The target, a DUF4397 domain-containing protein from Lachnospiraceae (possibly a single domain of it): MYPVWGAGGLTSLPTDDTITLQPGYVYAVSYVFLATPEPGNYFQILPFMNGTPRLLYSFTGNAANGRNAAASAFFLTNEALYEPVDLSFSLTYPDTVRNIDISGAVSIYPAAIAVSEEFF

The starting design, an 82-residue minibinder: DDDDDDDSLLIDATGEGAVADALVAIEAFLRSKGVSEARIARRLARASRWFTRAAAYLRRRFPGDPRMYLFFRYRDDDDDDD

In silico complex, binder last:
Amino acid sequence: MYPVWGAGGLTSLPTDDTITLQPGYVYAVSYVFLATPEPGNYFQILPFMNGTPRLLYSFTGNAANGRNAAASAFFLTNEALYEPVDLSFSLTYPDTVRNIDISGAVSIYPAAIAVSEEFF
Amino acid sequence: DDDDDDDSLLIDATGEGAVADALVAIEAFLRSKGVSEARIARRLARASRWFTRAAAYLRRRFPGDPRMYLFFRYRDDDDDDD
């Protein structure tokens, strides 16, 4: 999708680590993160919204089969109904993880508009 | 604090060509951190495969053209034999 029509200016990347969601929408957010922690280890992906961790949307990837771990989620958020939301993703893993690569993808779609009492 | 900024990249990747652009940025980032050419090549190959699969998966969930972002991070604490 071109950035200007549906989500046209609804999300932006003003810095290297944060996505800004324009207010007035319910957003559908999906993420998939793939990583290589050492066997028996894990990584956790934790979304932050306006500096606040959102544990409900956090998932852990475990490296039970060698060094391949994955974490994915889909959620709807109304956090941007009335104010802009700065969305970022924190990655954590135990200190026993010595070497890790993490590659992730995040998709964001304005799933509903806050124009009725049903969304208030 | 300062170390988190140096270890991660978040890239607007809504278009198909953006994976290739992201890999160029990741290559430069890894080289700036002193990662050997052999390890850079292996990491880029893995990242390329994973980004392509992850992006394709996410686009199938939202055929209405969602905004797409790619994230990369790594840690090398020791002699990495990966």

The site is a β-sheet edge and the surfaces beside it. The binder's second strand pairs with target Ile100 to Ile108 through backbone hydrogen bonds from positions 67, 69, 71, 73 and 75. Its second helix lies across the sheet, from salt bridges with target Asp101 to nonpolar contacts around target Val32 and Phe74. All structures and binding outcomes here come from computation, and none from experiment. Residues belong to the binder unless marked as the target's, and each variant is built on the incumbent, the best design so far.

Ala54Val/Phe62Met sharply reduces predicted binding relative to the starting design. Originally, Ala54 rests on target Val32, and Phe62, in the loop after the helix, meets target Ala28, Phe74 and Tyr109. The variant cannot be placed reliably on the target, so its contacts offer no explanation. A β-branched valine may fit poorly in the helix.

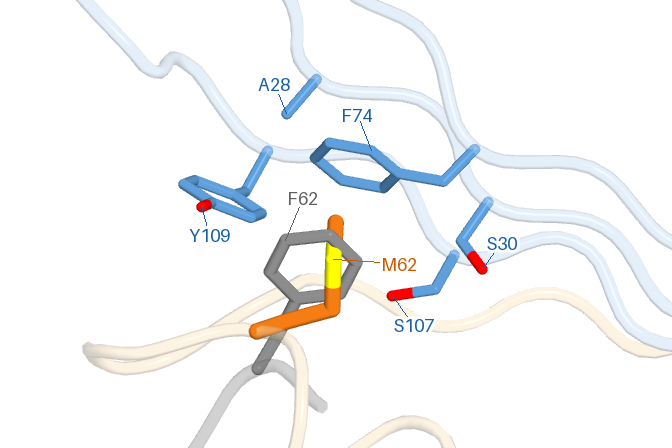
Phe62Met, with the old side chain gray and the new one orange, near target Ala28, Phe74 and Tyr109 in blue. These views use one predicted model apiece and draw its polar contacts as dashes; the description keeps to bonds found in a majority of the models.

Phe51Tyr/Arg73His improves predicted binding and becomes the incumbent. His73 keeps arginine's backbone pairing and its contact with target Leu91, adds packing against target Tyr93 and Ile102, and hydrogen-bonds to that tyrosine. A compact ring with polar atoms plausibly suits this partly nonpolar spot. In the helix, Tyr51 stays on target Ser103 but leaves target Gly104.

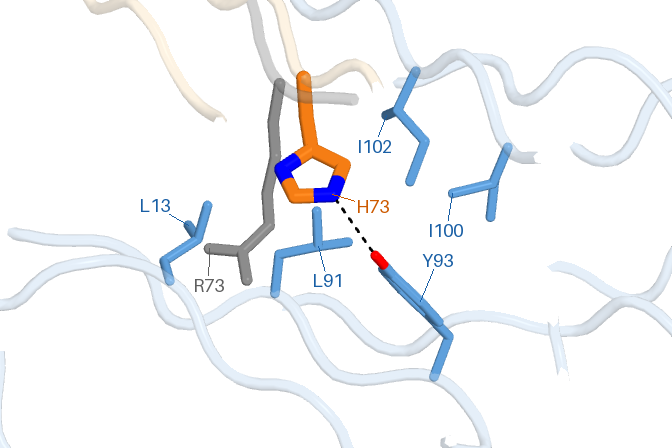
Arg73His among target Leu91, Tyr93 and Ile102.

Phe72His/Asp78Thr is predicted to bind more weakly. Strand residue Phe72 lies against target Asp101, whereas histidine hydrogen-bonds to it and to the backbone of target Ile102. Position 78, in the tail, only grazes the target either way. The new bonds apparently do not repay the lost contacts, which include those of Arg61 with target Ser30 and Phe74.

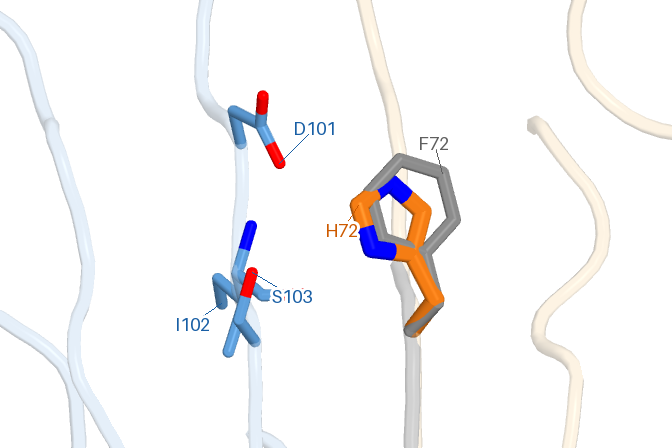
Phe72His beside target Asp101, Ile102 and Ser103.

With Tyr51Phe/Asp78Tyr, predicted binding is essentially unchanged, and the incumbent stays. Either ring at 51 contacts target Ser103, and Tyr78 settles against target Asn99 without evident benefit. The hydroxyl at 51 seems dispensable, although the second mutation could mask its effect.

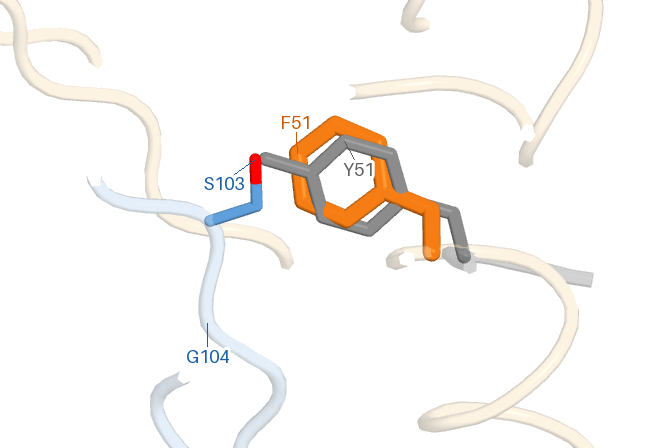
Tyr51Phe over target Ser103 and Gly104.

Phe72Tyr/Arg75Met is expected to reduce affinity. Tyr72 adds a hydrogen bond to its packing against target Asp101. Further along the strand, Met75 retains the backbone pairing with target Ile100 and gains contacts with target Tyr93 and Val97 to Ile100. These gains do not explain the result, though elsewhere Trp50 leaves target Gly104 and Ala105, and Asp77 loses its packing with target Arg98.

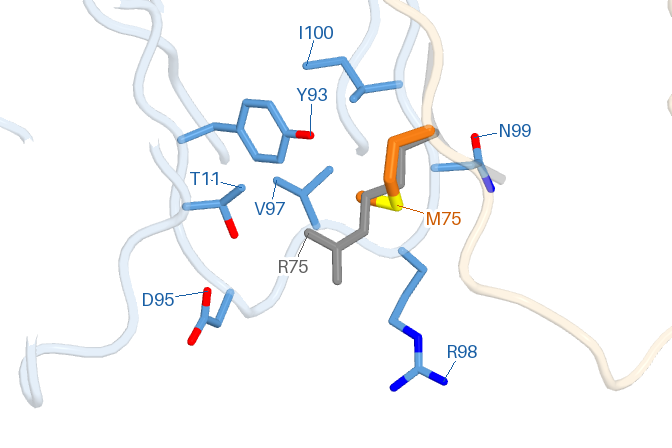
Arg75Met near target Tyr93, Val97, Arg98 and Ile100.

The modelled interface deteriorates severely with Tyr69Arg/Phe71Gly. In the incumbent, Tyr69 covers target Ile19 and Ile108, while Phe71 meets target Phe33, Leu91 and Leu13. The variant has no dependable bound arrangement. Placing a charge on this hydrophobic surface and removing a ring probably both hurt, and glycine may also loosen the strand.

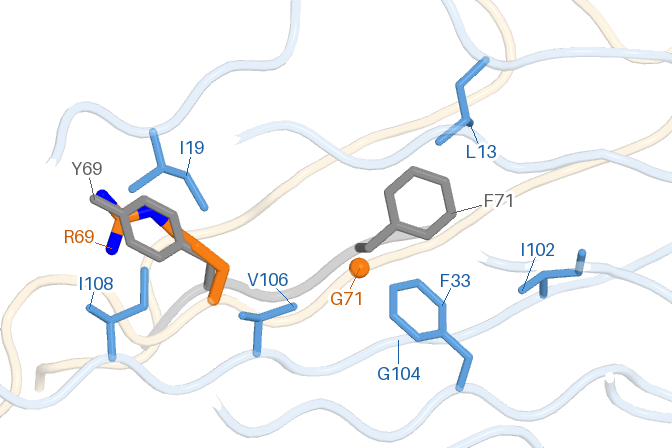
Tyr69Arg/Phe71Gly, overlaid on the incumbent's pose, with target Ile19, Phe33 and Ile108.

Arg43Lys/Arg75Lys is predicted to bind more tightly and is carried forward. In the helix, Lys43 preserves the salt bridge to target Asp101. Where the incumbent's Arg75 offers only backbone pairing, Lys75 also lies against target Tyr93 and hydrogen-bonds to the backbone of target Val97. Its slender chain and terminal amine may suit a ring next to an available carbonyl.

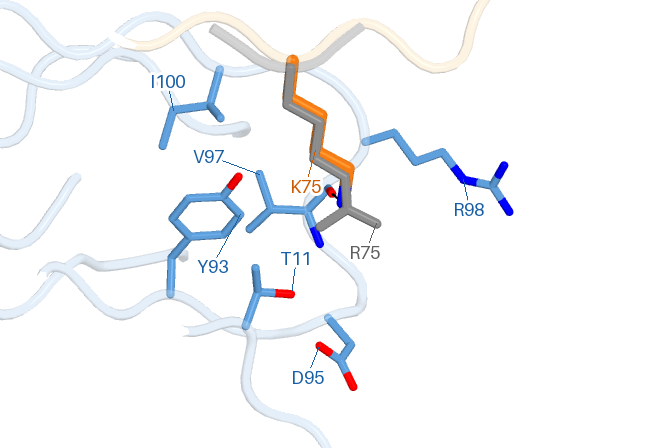
Arg75Lys with target Tyr93, Val97 and Ile100.

Predicted binding falls steeply with Phe62Glu/Pro66Leu. Glu62 abandons the phenylalanine's contacts with target Ala28, Phe74 and Tyr109, likely because a carboxylate is costly to bury there. Leu66 touches target Ser107 and Tyr109 just as proline does, but may leave the loop less constrained.

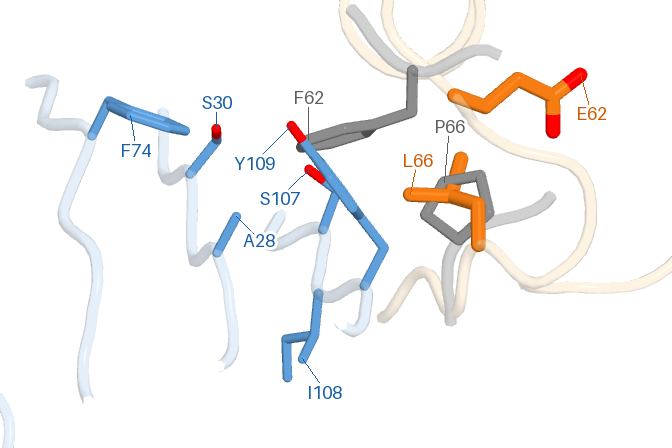
Phe62Glu/Pro66Leu near target Ala28, Phe74, Ser107 and Tyr109.

The modelled interface improves with Arg67Tyr/Leu70Phe, which takes over as incumbent. At the start of the strand, Tyr67 trades arginine's hydrogen bond to the backbone of target Thr20 for one to that of target Leu10. It also packs against target Gly9 to Thr11 and Ile108, seemingly tying the target's N-terminal loop to the sheet edge. Phe70, like leucine, sits on target Ala105.

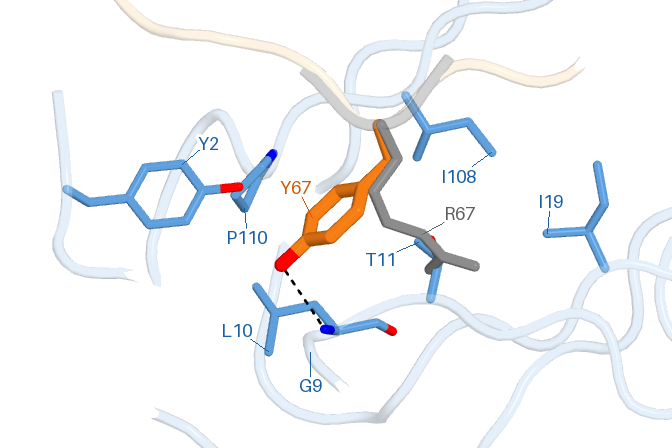
Arg67Tyr with target Gly9, Leu10, Thr11 and Ile108.

Asp65Thr/Phe72Lys is expected to reduce affinity greatly. Loop residue Asp65 only brushes target Tyr109, and Phe72 now just skims target Ile102 and Ser103, yet the variant yields no trustworthy complex. Such light contacts do not account for so large an effect.

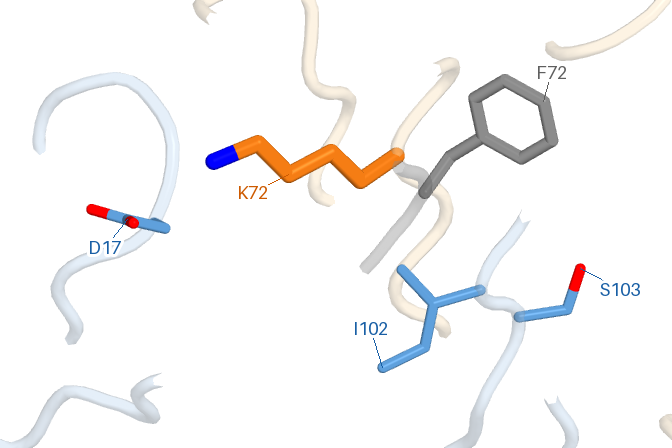
Phe72Lys near target Asp17, Ile102 and Ser103.

Pro63Glu/His73Asn is predicted to bind far more weakly. Asn73 keeps the backbone pairing but loses histidine's packing against target Leu91, Tyr93 and Ile102, along with the hydrogen bond to the tyrosine. In the loop, Glu63 gives up proline's contact with target Tyr109. Strand pairing seems to need support from side chains.

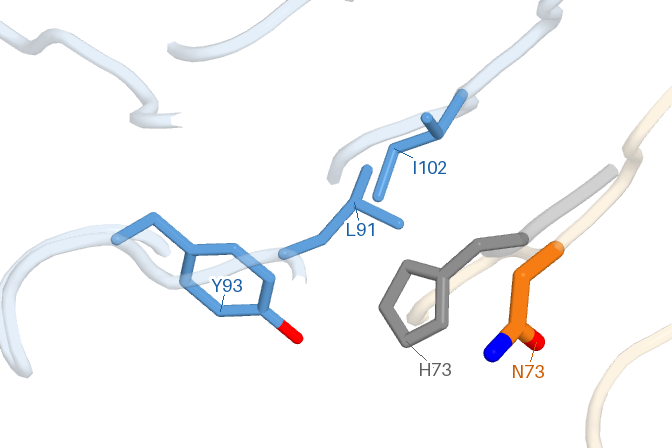
His73Asn facing target Leu91, Tyr93 and Ile102.

Leu58Lys/His73Phe strongly reduces predicted binding. Helix residue Leu58 spans target Ser30, Val32 and Ala105 to Ser107. Lysine hydrogen-bonds to target Ser30 but loses target Val32 and Val106, and presumably brings charge into a sheltered spot. Phe73 keeps histidine's packing partners but cannot form its hydrogen bond to target Tyr93. Either change could be responsible.

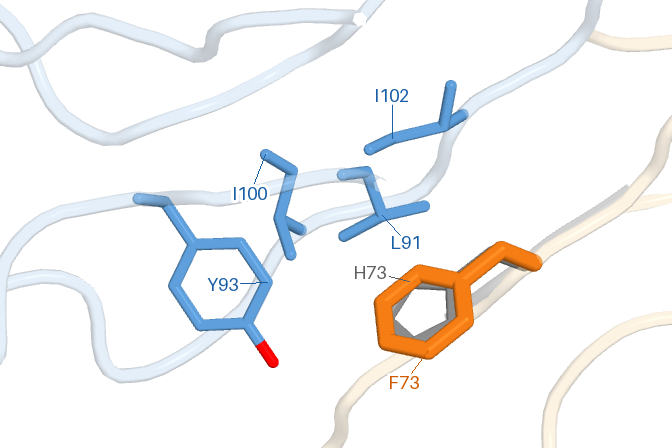
His73Phe among target Leu91, Tyr93, Ile100 and Ile102.

With Leu10Gln/Ile11Val, in the first strand, the modelled interface deteriorates. Leu10 nestles against target Leu13 and Asp17 to Ile19, whereas glutamine only skims target Asp16 and Asp17. Val11 loses a faint contact with target Leu13. The loss of nonpolar packing at 10 is the likelier cause.

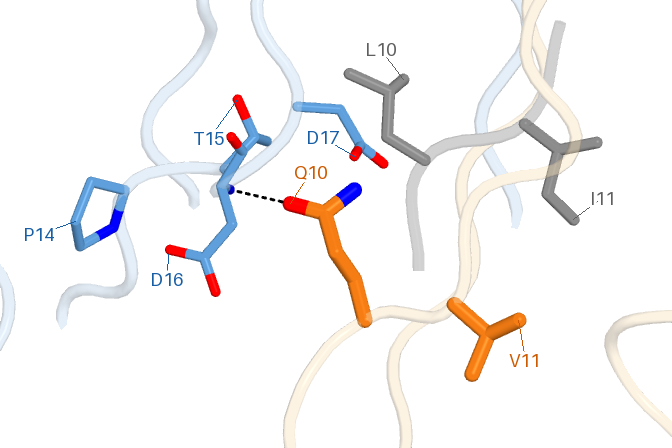
Leu10Gln/Ile11Val near target Pro14 to Asp17, with the old binder overlaid on the new pose.

Tyr74Phe/Asp77Glu leaves predicted binding about level and is not kept. Phe74 makes firmer contact with target Asp101 than tyrosine does. In the tail, Glu77 loses aspartate's salt bridge to target Arg98 but preserves the backbone hydrogen bonds with target Arg98 and Asn99, suggesting that the bridge is not essential.

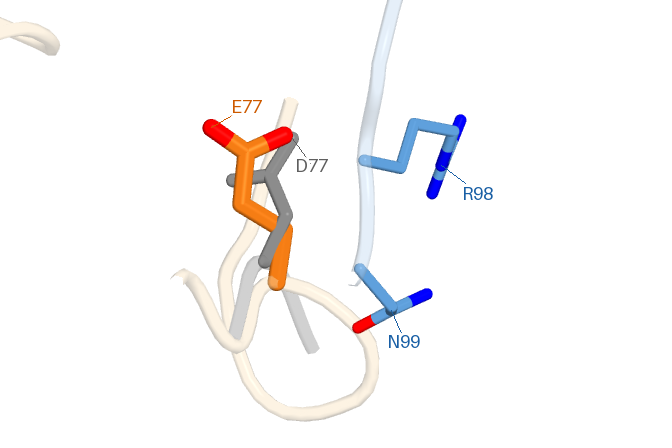
Asp77Glu beside target Arg98 and Asn99.

Tyr57Ile/Phe62Met is expected to enhance affinity and becomes the incumbent. Met62 retains target Ala28, Phe74 and Tyr109 and adds target Val29, Ser30 and Ser107, perhaps because a flexible chain follows the surface better than a ring. In the helix, Ile57 grazes target Val32, where tyrosine has no lasting contact, and Ala54 regains that same valine. The earlier decline with Ala54Val/Phe62Met thus probably reflects Val54, although the background differs.

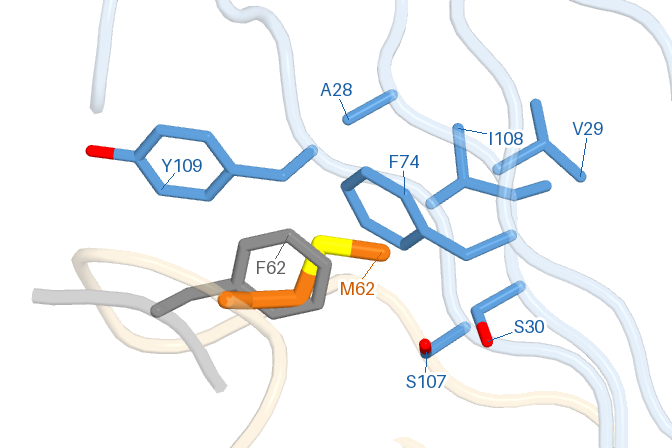
Phe62Met with target Ala28 to Ser30, Phe74, Ser107 and Tyr109.

Predicted binding is reduced with Leu10Phe/Leu58Met. Both replacements keep most of the leucines' contacts, but Phe10 loses target Thr18 and Met58 loses target Val106. Ala54 also parts from target Val32. Since both mutations preserve nonpolar character, shape appears to matter at one or both positions.

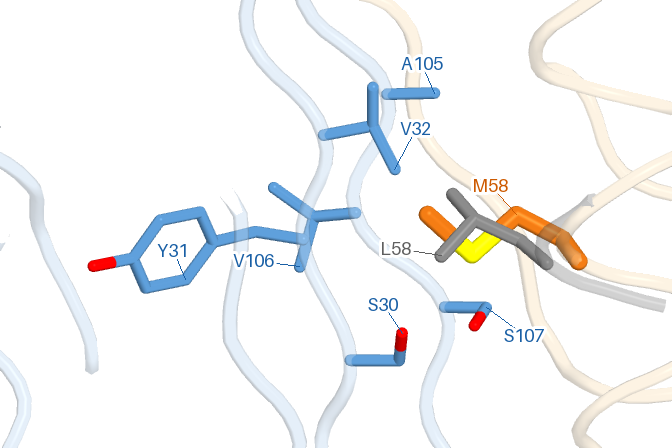
Leu58Met over target Ser30 to Val32 and Ala105 to Ser107.

Lys43His/Met62Asn is predicted to bind more weakly. His43 replaces the salt bridge to target Asp101 with a hydrogen bond. Asn62 hydrogen-bonds to target Ser107 and still meets target Tyr109, but uncovers target Ala28 to Ser30 and Phe74. These polar contacts are probably a poor exchange for a charge pair and broad packing.

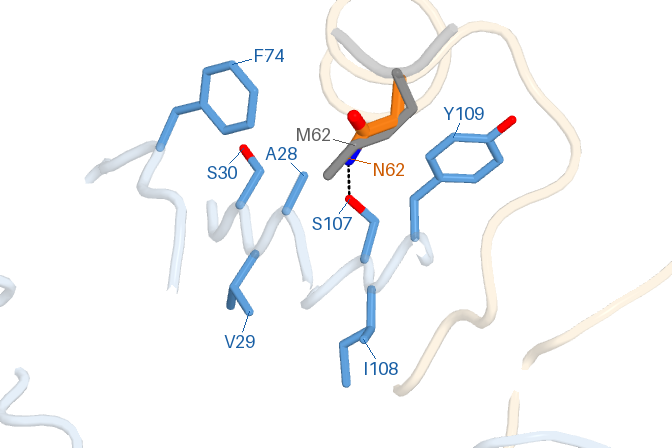
Met62Asn near target Ala28, Phe74, Ser107 and Tyr109.

Ile11Val/Arg61Trp lowers the expected affinity. Near the helix end, Arg61 hydrogen-bonds to target Ser30 and Ser72, whereas tryptophan finds no stable partner. Ala54 and Leu58 lose contacts too, hinting that the helix sits less snugly. Position 11 only brushes target Leu13 in either form.

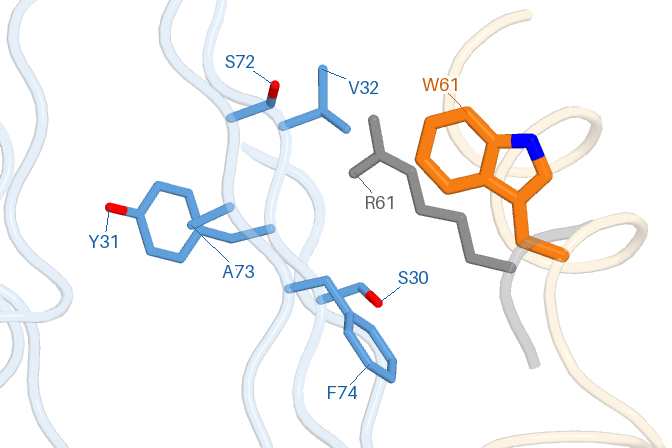
Arg61Trp near target Ser30, Ser72 and Phe74.

The best design overall carries Arg43Lys/Phe51Tyr/Tyr57Ile/Phe62Met/Arg67Tyr/Leu70Phe/Arg73His/Arg75Lys. Its interface is modelled with confidence, and it is predicted to bind far more tightly than the starting design.

Its sequence: DDDDDDDSLLIDATGEGAVADALVAIEAFLRSKGVSEARIARKLARASRWYTRAAAILRRRMPGDPYMYFFFHYKDDDDDDD

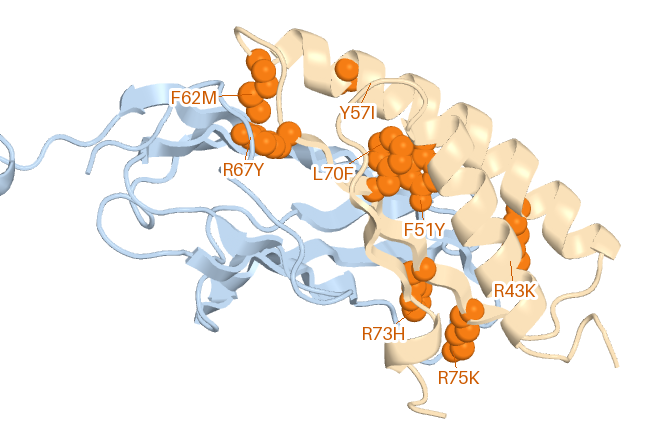
The final complex, with the target pale blue, the binder pale orange and side chains that differ from the start as orange spheres.

Because mutations come in pairs, preferences at single positions remain inferences. The predictions favor a strand paired along target Ile100 to Ile108 and supported by its side chains: aromatics at 69 and 71 over the hydrophobic surface, tyrosine at 67 reaching the target's N-terminal loop, histidine at 73 both packing and hydrogen-bonding with target Tyr93, and lysine at 75. Across the sheet, they favor a positive charge at 43 facing target Asp101, a small residue at 54, leucine at 58, a long hydrogen-bond donor at 61 and a nonpolar residue, preferably methionine, at 62. Leucine is also preferred at 10. Arg46 and Trp50 contribute contacts, but no variant tests them.

The predictions disfavor charged or polar replacements at 10, 58 and 62, and the removal of rings from the pairing strand. Every variant that replaces Phe72 also fares worse, despite that residue's sparse contacts. In these models, a new hydrogen bond is seldom worth giving up established packing.